# Editing a minibinder against an Acinetobacter DUF4377 protein

The target is a DUF4377 domain-containing protein from Acinetobacter.

Target sequence: MMRVAYFTAFMLGLMSLMAGCQSTQQVVNSYKLLQPRSATNLETTYLSCASSIACEFARVDDVLVINENTHWPTKDAIERGLLRLEGSLFSRHHQYGLSLIPGEHEVVVRFYPVTNERMESFHLIHKFMAGQTYKLAMYRQKIQGNRSLLNVAIPGPLCVDLLQNDVVLRRFCRPFDAMTGMGEFVEQKV

Starting binder: MTLVERMIADLVERVDEFLRESDNPEAKRILRDGLAKLLAMPPEERGEAVRYLPVELAYVEAADQ

Folding the sequences together gives this model.
């Protein structure tokens, strides 16, 4: 018999009433239905940061996503359905990203390019188009051309690419500063 | 203790709590299997998985209420 209390907890924004006898398997399937989806797939867009460099989303607009100290998702992000899971740990494609309403958003991402103790914050304002798949990917750009003894020891710029459907759309790079390790990301021509 | 080790310890504790309190055997199986896979990975490969499981567990917890 269906556990009525579980389904009356549709205070999480679920609206359908489930009638009749229901199994435990239906309760499990119900939690998967709570994962964020728009009314239609054509009305949302997907943004991931999964790459070889560890990352997490800090904030979208005024909504905090992953707590910077616990690395746990906020209750607000979960209740809004802002995070979308892809795959499972048993598949080759397990990741999560943001399910965004199309339009302009400010997205803040934490990257950990060196160690988990060395966070690099990246801020992006972008107009996300419906039905597109986006990715933010950080990498160290390789230095090419003639080198001096001084240049051999200096790492190349740290860059973040915004990809739309696997095609680089925008690029932001920050040169290495040996004194501070600091600099601002500057958008490059793509 | 590294950050990844702390996140794993937190995950273990949260999954154990869910396994004790929930009466949903399929949700329990999914989380038990996910944690077991995480712990079986080489340490250098755990970084992505250790960030994925908290989101899945948070949704499972929210749905189980």
């Amino acid at each position: 018999m269906m556990r009525v209390a579980y389904f009356t907890a549709f205070m999480l924004g679920l609206m359908s009433l489930m009638a009749g006898c229901q199994s435990t398997q239906q309760v499990v399937n119900s939690y998967k239905l709570l994962q964020p989806r728009s009314a239609t797939n054509l009305e949302t867009t997907y943004l991931s940061c999964a790459s070889s460099i560890a990352c997490e989303f800090a904030r979208v607009d005024d909504v905090l996503v992953i707590n910077e100290n616990t690395h746990w998702p906020t209750k607000d992000a979960i209740e809004r359905g802002l995070l979308r899971l892809e795959g499972s740990l048993f598949s080759r494609h397990h990741q999560y990203g943001l399910s965004l309403i199309p339009g302009e958003h400010e997205v803040v991402v934490r990257f950990y390019p060196v160690t988990n103790e060395r966070m690099e914050s990246f801020h992006l304002i972008h107009k996300f188009m419906a039905g597109q798949t986006y990715k933010l990917a950080m990498y160290r750009q390789k230095i090419q051309g003639n080198r001096s003894l001084l240049n051999v020891a200096i790492p190349g710029p740290l860059c973040v690419d915004l990809l739309q459907n696997d095609v680089v759309l925008r690029r932001f790079c920050r040169p290495f500063d040996a004194m501070t390790g600091m600099g601002e990301f500057v958008e490059q021509k793509v | 203790m590294t950050l990844v080790e702390r996140m794993i310890a937190d995950l273990v504790e949260r999954v154990d709590e869910f396994l004790r309190e929930s009466d949903n055997p399929e949700a329990k199986r999914i989380l038990r299997d996910g944690l077991a896979k995480l712990l079986a990975m080489p340490p250098e490969e755990r970084g992505e998985a250790v960030r994925y499981l908290p989101v899945e567990l948070a949704y499972v917890e929210a749905a189980d209420q």

All structures and outcomes here come from computer prediction rather than measurement, and real binding may differ.

## 1. What do Glu48Pro and Gln65Val do to the starting binder?

Prediction: The mutant outperforms it in silico. Glu48, in the binder's third helix, only grazes target Ala50 and His94, and proline keeps just the His94 contact. Position 65, the binder's last residue, has no lasting contact before or after. The contacts do not explain the gain. Both edits are kept, making this the working design against which later mutants are judged until one beats it.

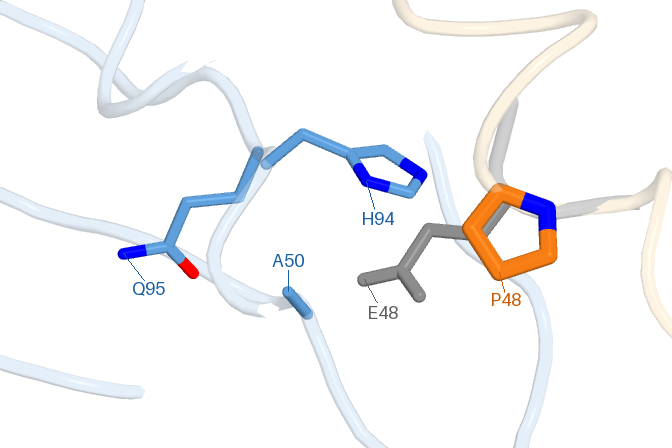
Glu48Pro near target Ala50, His94 and Gln95, with the old side chain gray, the new one orange and target residues blue. Here and below, any dashes link polar atoms that lie close in one sampled model; the discussion ignores those that don't recur across predictions.

## 2. How do Leu3Ala and Leu53Val fare?

Prediction: Predicted affinity decreases sharply, and no reliable binding arrangement emerges. Binder Leu3, in helix 1, rests on target His71 and Asn116, while Leu53, in helix 3, meets target Leu89. Both replacements are shorter and may fall short of these partners.

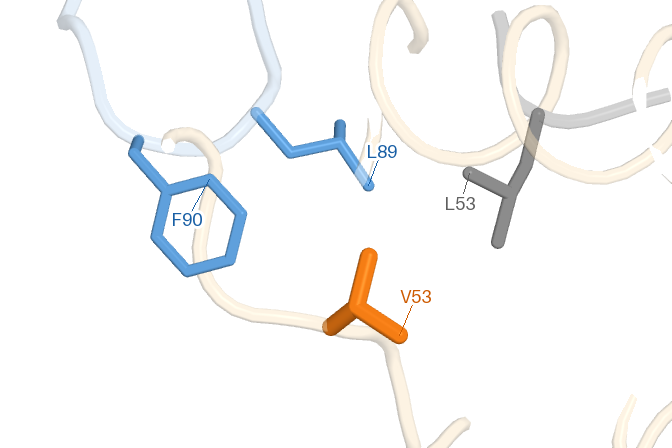
Leu53Val overlaid on the working design's pose, with target Leu89 and Phe90.

## 3. What happens with Val55Met and Ala63Leu?

Prediction: The mutant badly underperforms in silico, and its placement is uncertain. In helix 3, Val55 nestles against target Leu83, Leu85 and Tyr96, and Ala63 lies against target Ser30 and Tyr31. Both edits stay hydrophobic but add length, so either could crowd its site.

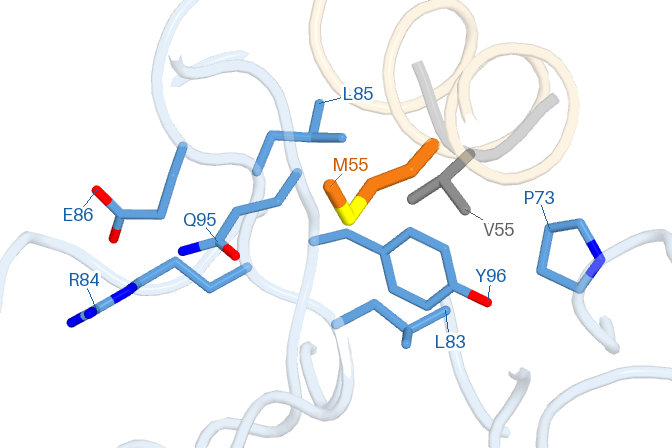
Val55Met overlaid on the working design's pose, with target residues including Leu83, Leu85 and Tyr96.

## 4. What about Leu3Glu with Val55Ile?

Prediction: Predicted affinity decreases greatly. The binder shifts, neither new residue holds a target contact, and binder Tyr59 loses target Gln35. A charged glutamate may be a poor substitute for leucine against target His71 and Asn116. With the whole binder displaced, this says little about isoleucine's own fit.

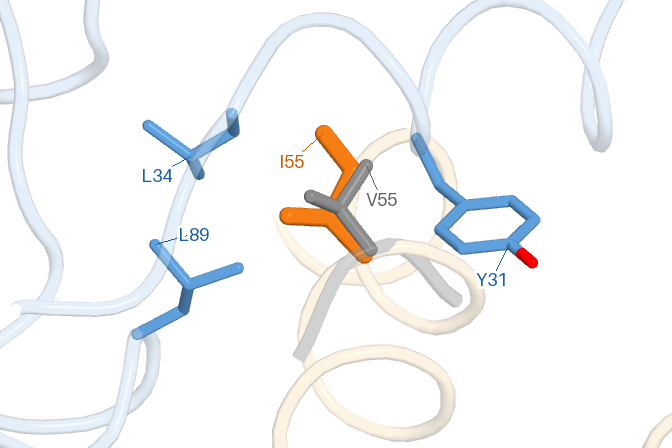
Val55Ile with the earlier binder overlaid on the new pose, near target Tyr31, Leu34 and Leu89.

## 5. Where do Arg6Tyr and Tyr59Glu lead?

Prediction: To a large decrease in predicted affinity, with no dependable pose. Arg6, in helix 1, merely brushes target Asn69 and His71. Tyr59, in helix 3, does much more: it contacts target Tyr31, Leu34, Gln35, Ile78 and Leu83, and hydrogen bonds to the Leu83 backbone. Putting a charge in this largely hydrophobic site is the likelier problem.

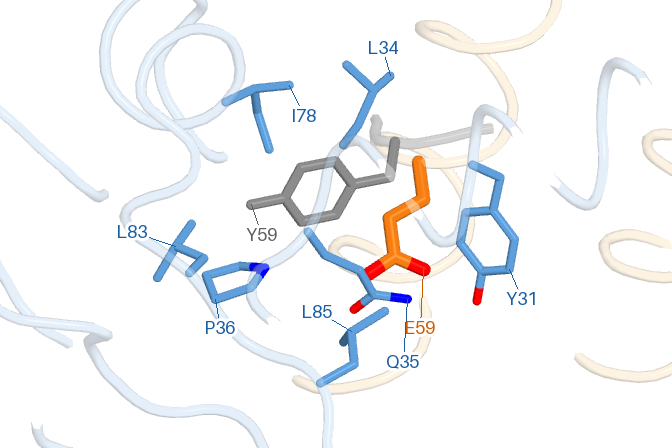
Tyr59Glu overlaid on the working design's pose, with target residues including Leu34, Ile78 and Leu83.

## 6. What is the effect of Ala49Leu and Arg51Ile?

Prediction: This pair underperforms heavily in silico and cannot be placed with confidence. Binder Arg51, in helix 3, forms a salt bridge with target Glu56 and leans on target Tyr112. Isoleucine cannot supply that positive charge. Nearby Ala49 only skims target Leu89 and His94, where leucine's bulk might add to the trouble.

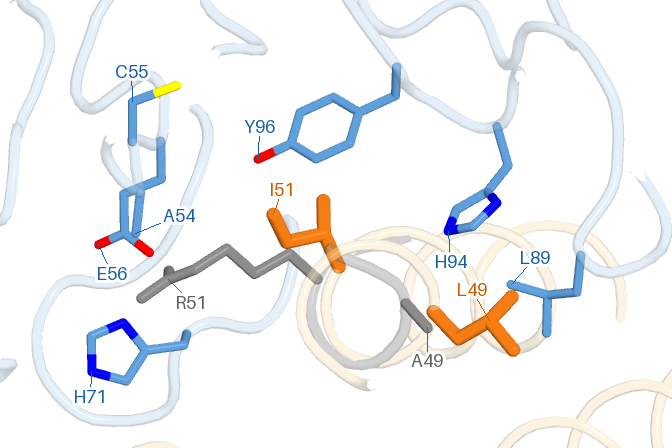
Arg51Ile and Ala49Leu overlaid on the working design's pose, with target residues including Glu56, Leu89 and His94.

## 7. How does the binder respond to Ala58Ser and Tyr59Thr?

Prediction: Predicted affinity decreases steeply, leaving the pose unresolved. Both helix 3 positions normally touch target Ile78. Serine brings a polar group to that hydrophobic contact, and threonine is probably too short to cover tyrosine's site or reach the target's Leu83 backbone.

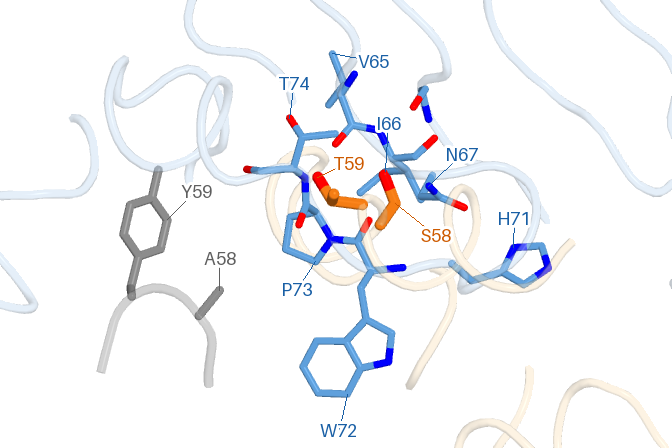
Tyr59Thr and Ala58Ser overlaid on the working design's pose, with target residues including His71, Trp72 and Pro73.

## 8. What follows from Asn24Gln and Tyr59Ile?

Prediction: The mutant underperforms by a wide margin in silico, without a credible pose. Asn24, in a binder loop, touches target Val27, and glutamine lengthens it slightly. Isoleucine at 59 lacks both the ring and the hydroxyl, which suggests hydrophobicity alone is not enough there, though the loop edit could contribute.

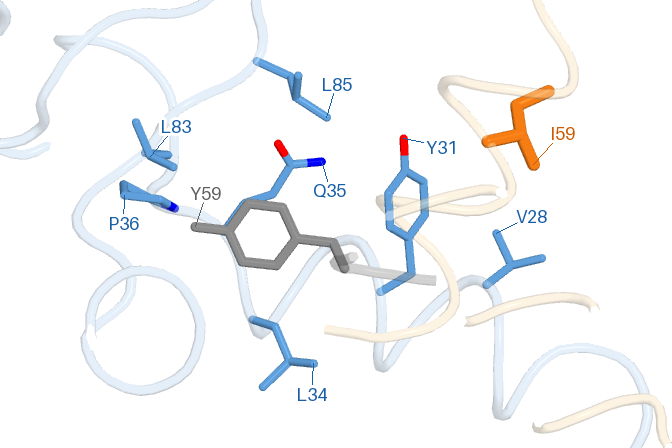
Tyr59Ile overlaid on the working design's pose, with target residues including Tyr31, Leu34 and Leu83.

## 9. How do Arg14Gln and Asn24His compare?

Prediction: They bring a large decrease in predicted affinity, and the binder's position becomes unclear. Arg14, in helix 1, lies against target Trp72, and arginine's flat, charged tip suits an aromatic ring. Glutamine is shorter and neutral, while histidine puts a ring beside target Val27. Either could be responsible.

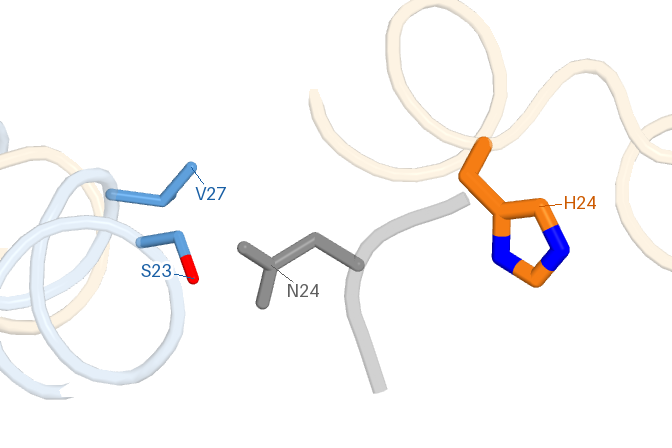
Asn24His overlaid on the working design's pose, with target Ser23 and Val27.

## 10. What comes of Arg14Phe and Ala58Asn?

Prediction: Predicted affinity decreases drastically, with no trustworthy pose. Phenylalanine could in principle stack on target Trp72, but it lacks arginine's charge and flexibility. Asparagine is larger and more polar than alanine, plausibly a poor match for target Ile78.

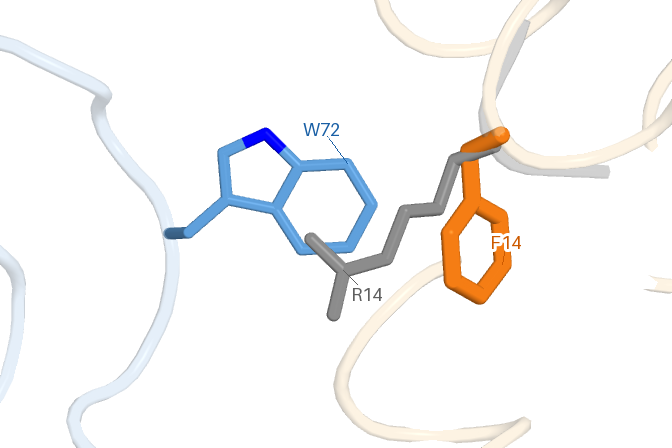
Arg14Phe overlaid on the working design's pose, with target Trp72.

## 11. What if Ala58Trp accompanies Tyr59Val?

Prediction: The mutant severely underperforms in silico and finds no convincing placement. The edits reverse the small-then-large pattern facing target Ile78. Tryptophan may not fit in alanine's space, and valine would leave much of tyrosine's site empty.

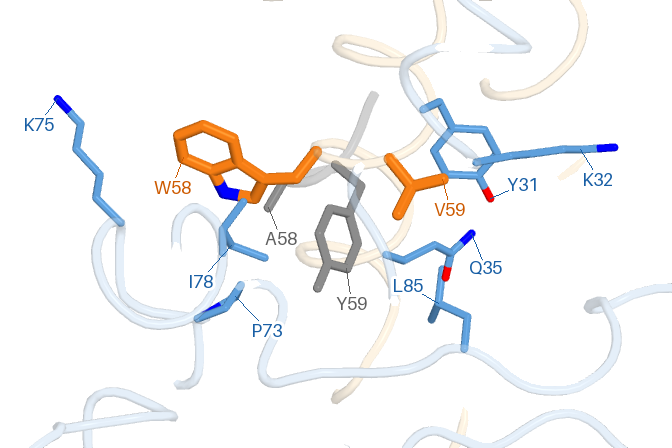
Tyr59Val and Ala58Trp overlaid on the working design's pose, with target residues including Tyr31, Gln35 and Ile78.

## 12. What do Leu3His and Ile30Glu change?

Prediction: Predicted affinity decreases a great deal, and the pose is again in doubt. Histidine may not reproduce leucine's fit against target His71 and Asn116. Ile30, in helix 2, has no consistent target contact, so any harm from glutamate could be indirect, perhaps through the binder's own fold.

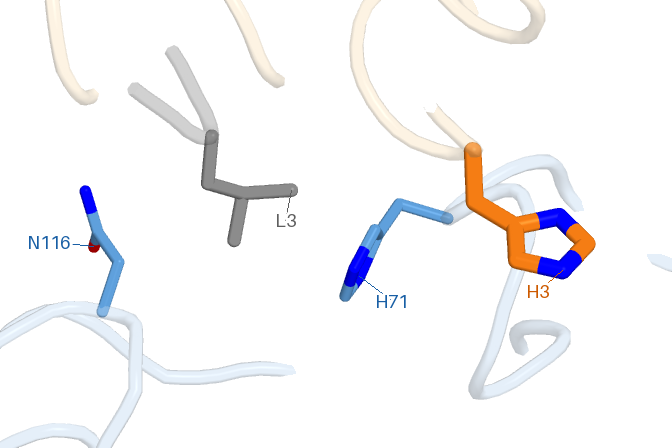
Leu3His overlaid on the working design's pose, with target His71 and Asn116.

## 13. How do Asp33Val and Tyr59Phe perform?

Prediction: They underperform markedly in silico. Valine, in helix 2, retains aspartate's contact with target Phe90. Phe59 keeps target Leu34, Ile78 and Leu83 and adds Leu85, but loses Tyr31, Gln35 and the backbone hydrogen bond.

Binder Tyr52 also loses its bond to the target's Gly87 backbone, and both it and binder Lys37 let go of target Leu89. New contacts, including a bond from binder Arg51 to target Asn116, apparently do not compensate. The missing hydroxyl is a plausible cause, although it is not tested alone.

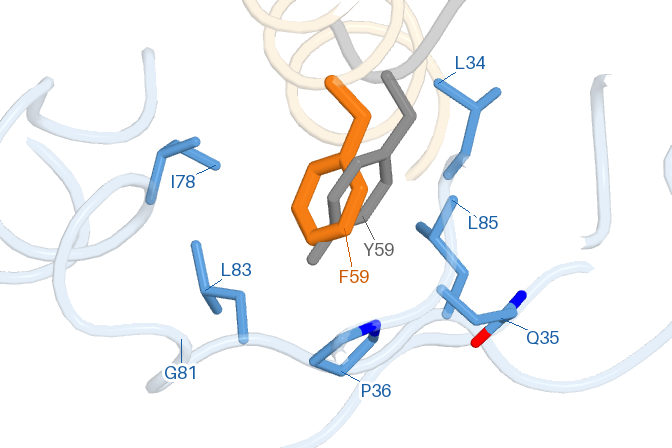
Tyr59Phe among target residues including Leu34, Ile78, Leu83 and Leu85.

## 14. What results from Glu56Asp and Ala63Pro?

Prediction: A major decrease in predicted affinity, with no well-defined pose. The binder's Glu56 hydrogen bonds to target Tyr31 and rests on target Leu85, and aspartate may be too short to do the same. Proline could also distort the end of helix 3, where Ala63 meets target Ser30 and Tyr31.

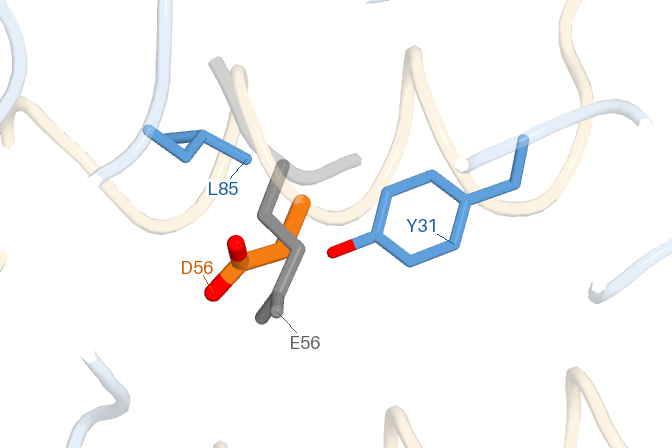
Glu56Asp overlaid on the working design's pose, with target Tyr31 and Leu85.

## 15. What does Val55Ile do alongside Asp64Glu?

Prediction: Predicted affinity is about unchanged. Ile55 keeps target Leu83, Leu85 and Tyr96 and also reaches Pro73, so isoleucine appears to fit, pointing to Leu3Glu as the problem in mutant 4. At the end of helix 3, Glu64 has a weaker contact with target Val27 than aspartate does. Binder Glu26 gains target Thr24, while binder Val60 loses target Tyr31. The working design is still mutant 1.

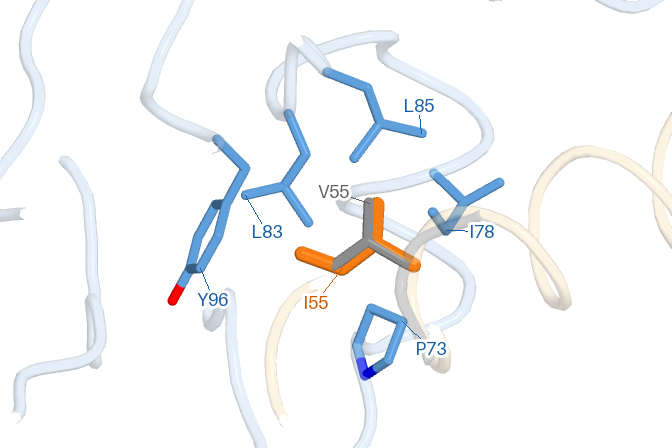
Val55Ile with target Pro73, Ile78, Leu83, Leu85 and Tyr96.

## 16. What about Met7Lys and Tyr59Met?

Prediction: The mutant underperforms substantially in silico, and the binder moves. Lys7, in helix 1, keeps methionine's contact with target His71 and adds a hydrogen bond to it. Met59, however, touches only target Leu85. Binder Leu3 and Asp33 lose their partners, while Arg51 and Leu53 gain new ones. A flexible chain probably cannot anchor helix 3 as tyrosine does.

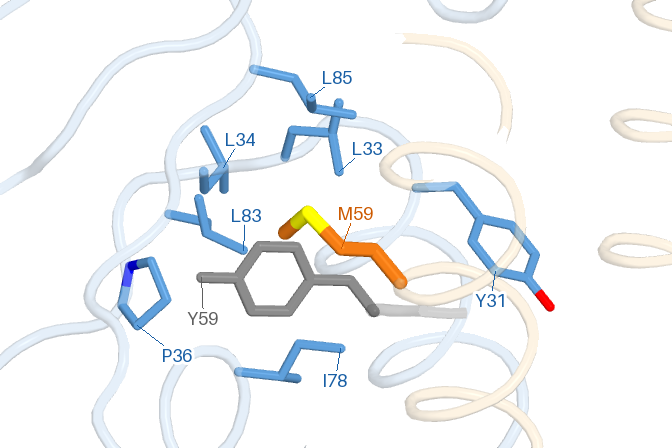
Tyr59Met among target residues including Leu34, Ile78, Leu83 and Leu85.

## 17. How does Asp10Ser combine with Val55Ile?

Prediction: Predicted affinity increases. Asp10, in helix 1, hardly reaches target Trp72, whereas the smaller, neutral serine sits against it and forms a hydrogen bond. Ile55 again adds target Pro73 to its hydrophobic contacts, though binder Asp33 loses target Phe90.

Since Val55Ile brings no net gain in mutant 15, serine may be the main contributor, but neither edit is tested alone. Both are carried into the new working design.

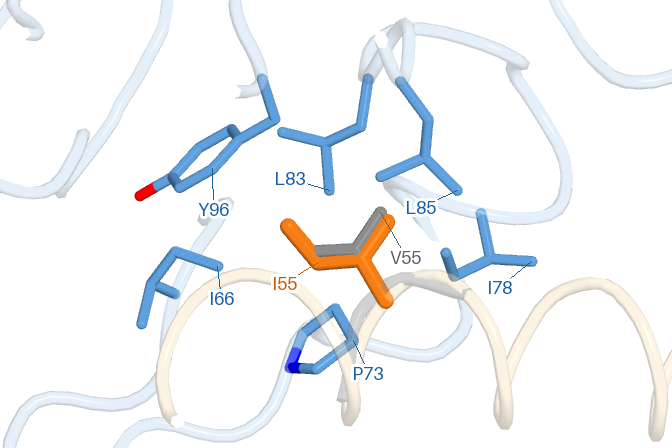
Val55Ile among target residues including Pro73, Leu83, Leu85 and Tyr96.

## 18. What happens with Gly34Lys and Ala62Phe?

Prediction: The mutant underperforms in silico. Gly34, in helix 2, grazes target Leu89 and Phe90, and Ala62, in helix 3, grazes target Leu34 and Ile78. Lys34 presses on Leu89, and Phe62 on Ile78 and Glu79. Binder Tyr52 gains a bond to the target's Glu86 backbone, but binder Lys37 loses Leu89, perhaps displaced by the new lysine. The added contacts do not account for the decline, and neither edit is kept.

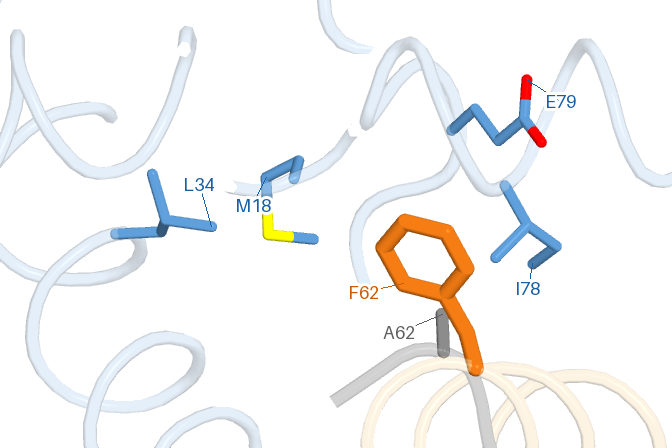
Ala62Phe with target Met18, Leu34, Ile78 and Glu79.

## The resulting design

Mutant 17 is the best overall, carrying Asp10Ser, Glu48Pro, Val55Ile and Gln65Val. It far outperforms the starting binder in silico, and its interface is predicted with confidence.

Final binder: MTLVERMIASLVERVDEFLRESDNPEAKRILRDGLAKLLAMPPEERGPAVRYLPIELAYVEAADV

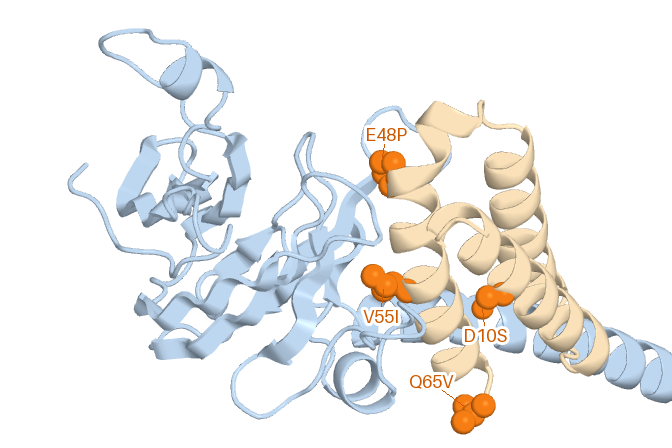
The final complex, with the target pale blue, the binder pale orange and side chains that differ from the start as orange spheres.

## What the predictions favor for this target

Helix 3 carries most of the interface. The predictions favor tyrosine at binder position 59, filling a hydrophobic site and bonding to the target's Leu83 backbone. Every mutant replacing it fares much worse, though each has a second edit. They also favor valine or isoleucine at 55, small alanines at 58 and 63, arginine at 51 for the target's Glu56, and glutamate at 56 for the target's Tyr31. Binder Tyr52, never edited, spreads across target Leu85, Leu89 and His94 and bonds to the Gly87 backbone.

Helix 1 addresses target His71 and Trp72. The favored arrangement has Leu3 and Met7 against the histidine, with Ser10, Leu11 and Arg14 around the tryptophan, joined by Pro54 and Leu57 from helix 3. Binder Lys37 and Leu53 cover target Leu89.

The predictions argue against shortening these side chains, putting charge at 3 or 59, removing it at 51, and adding bulk at 34, 58, 62 or 63. Because the edits come in pairs, these are tendencies rather than verdicts on single residues.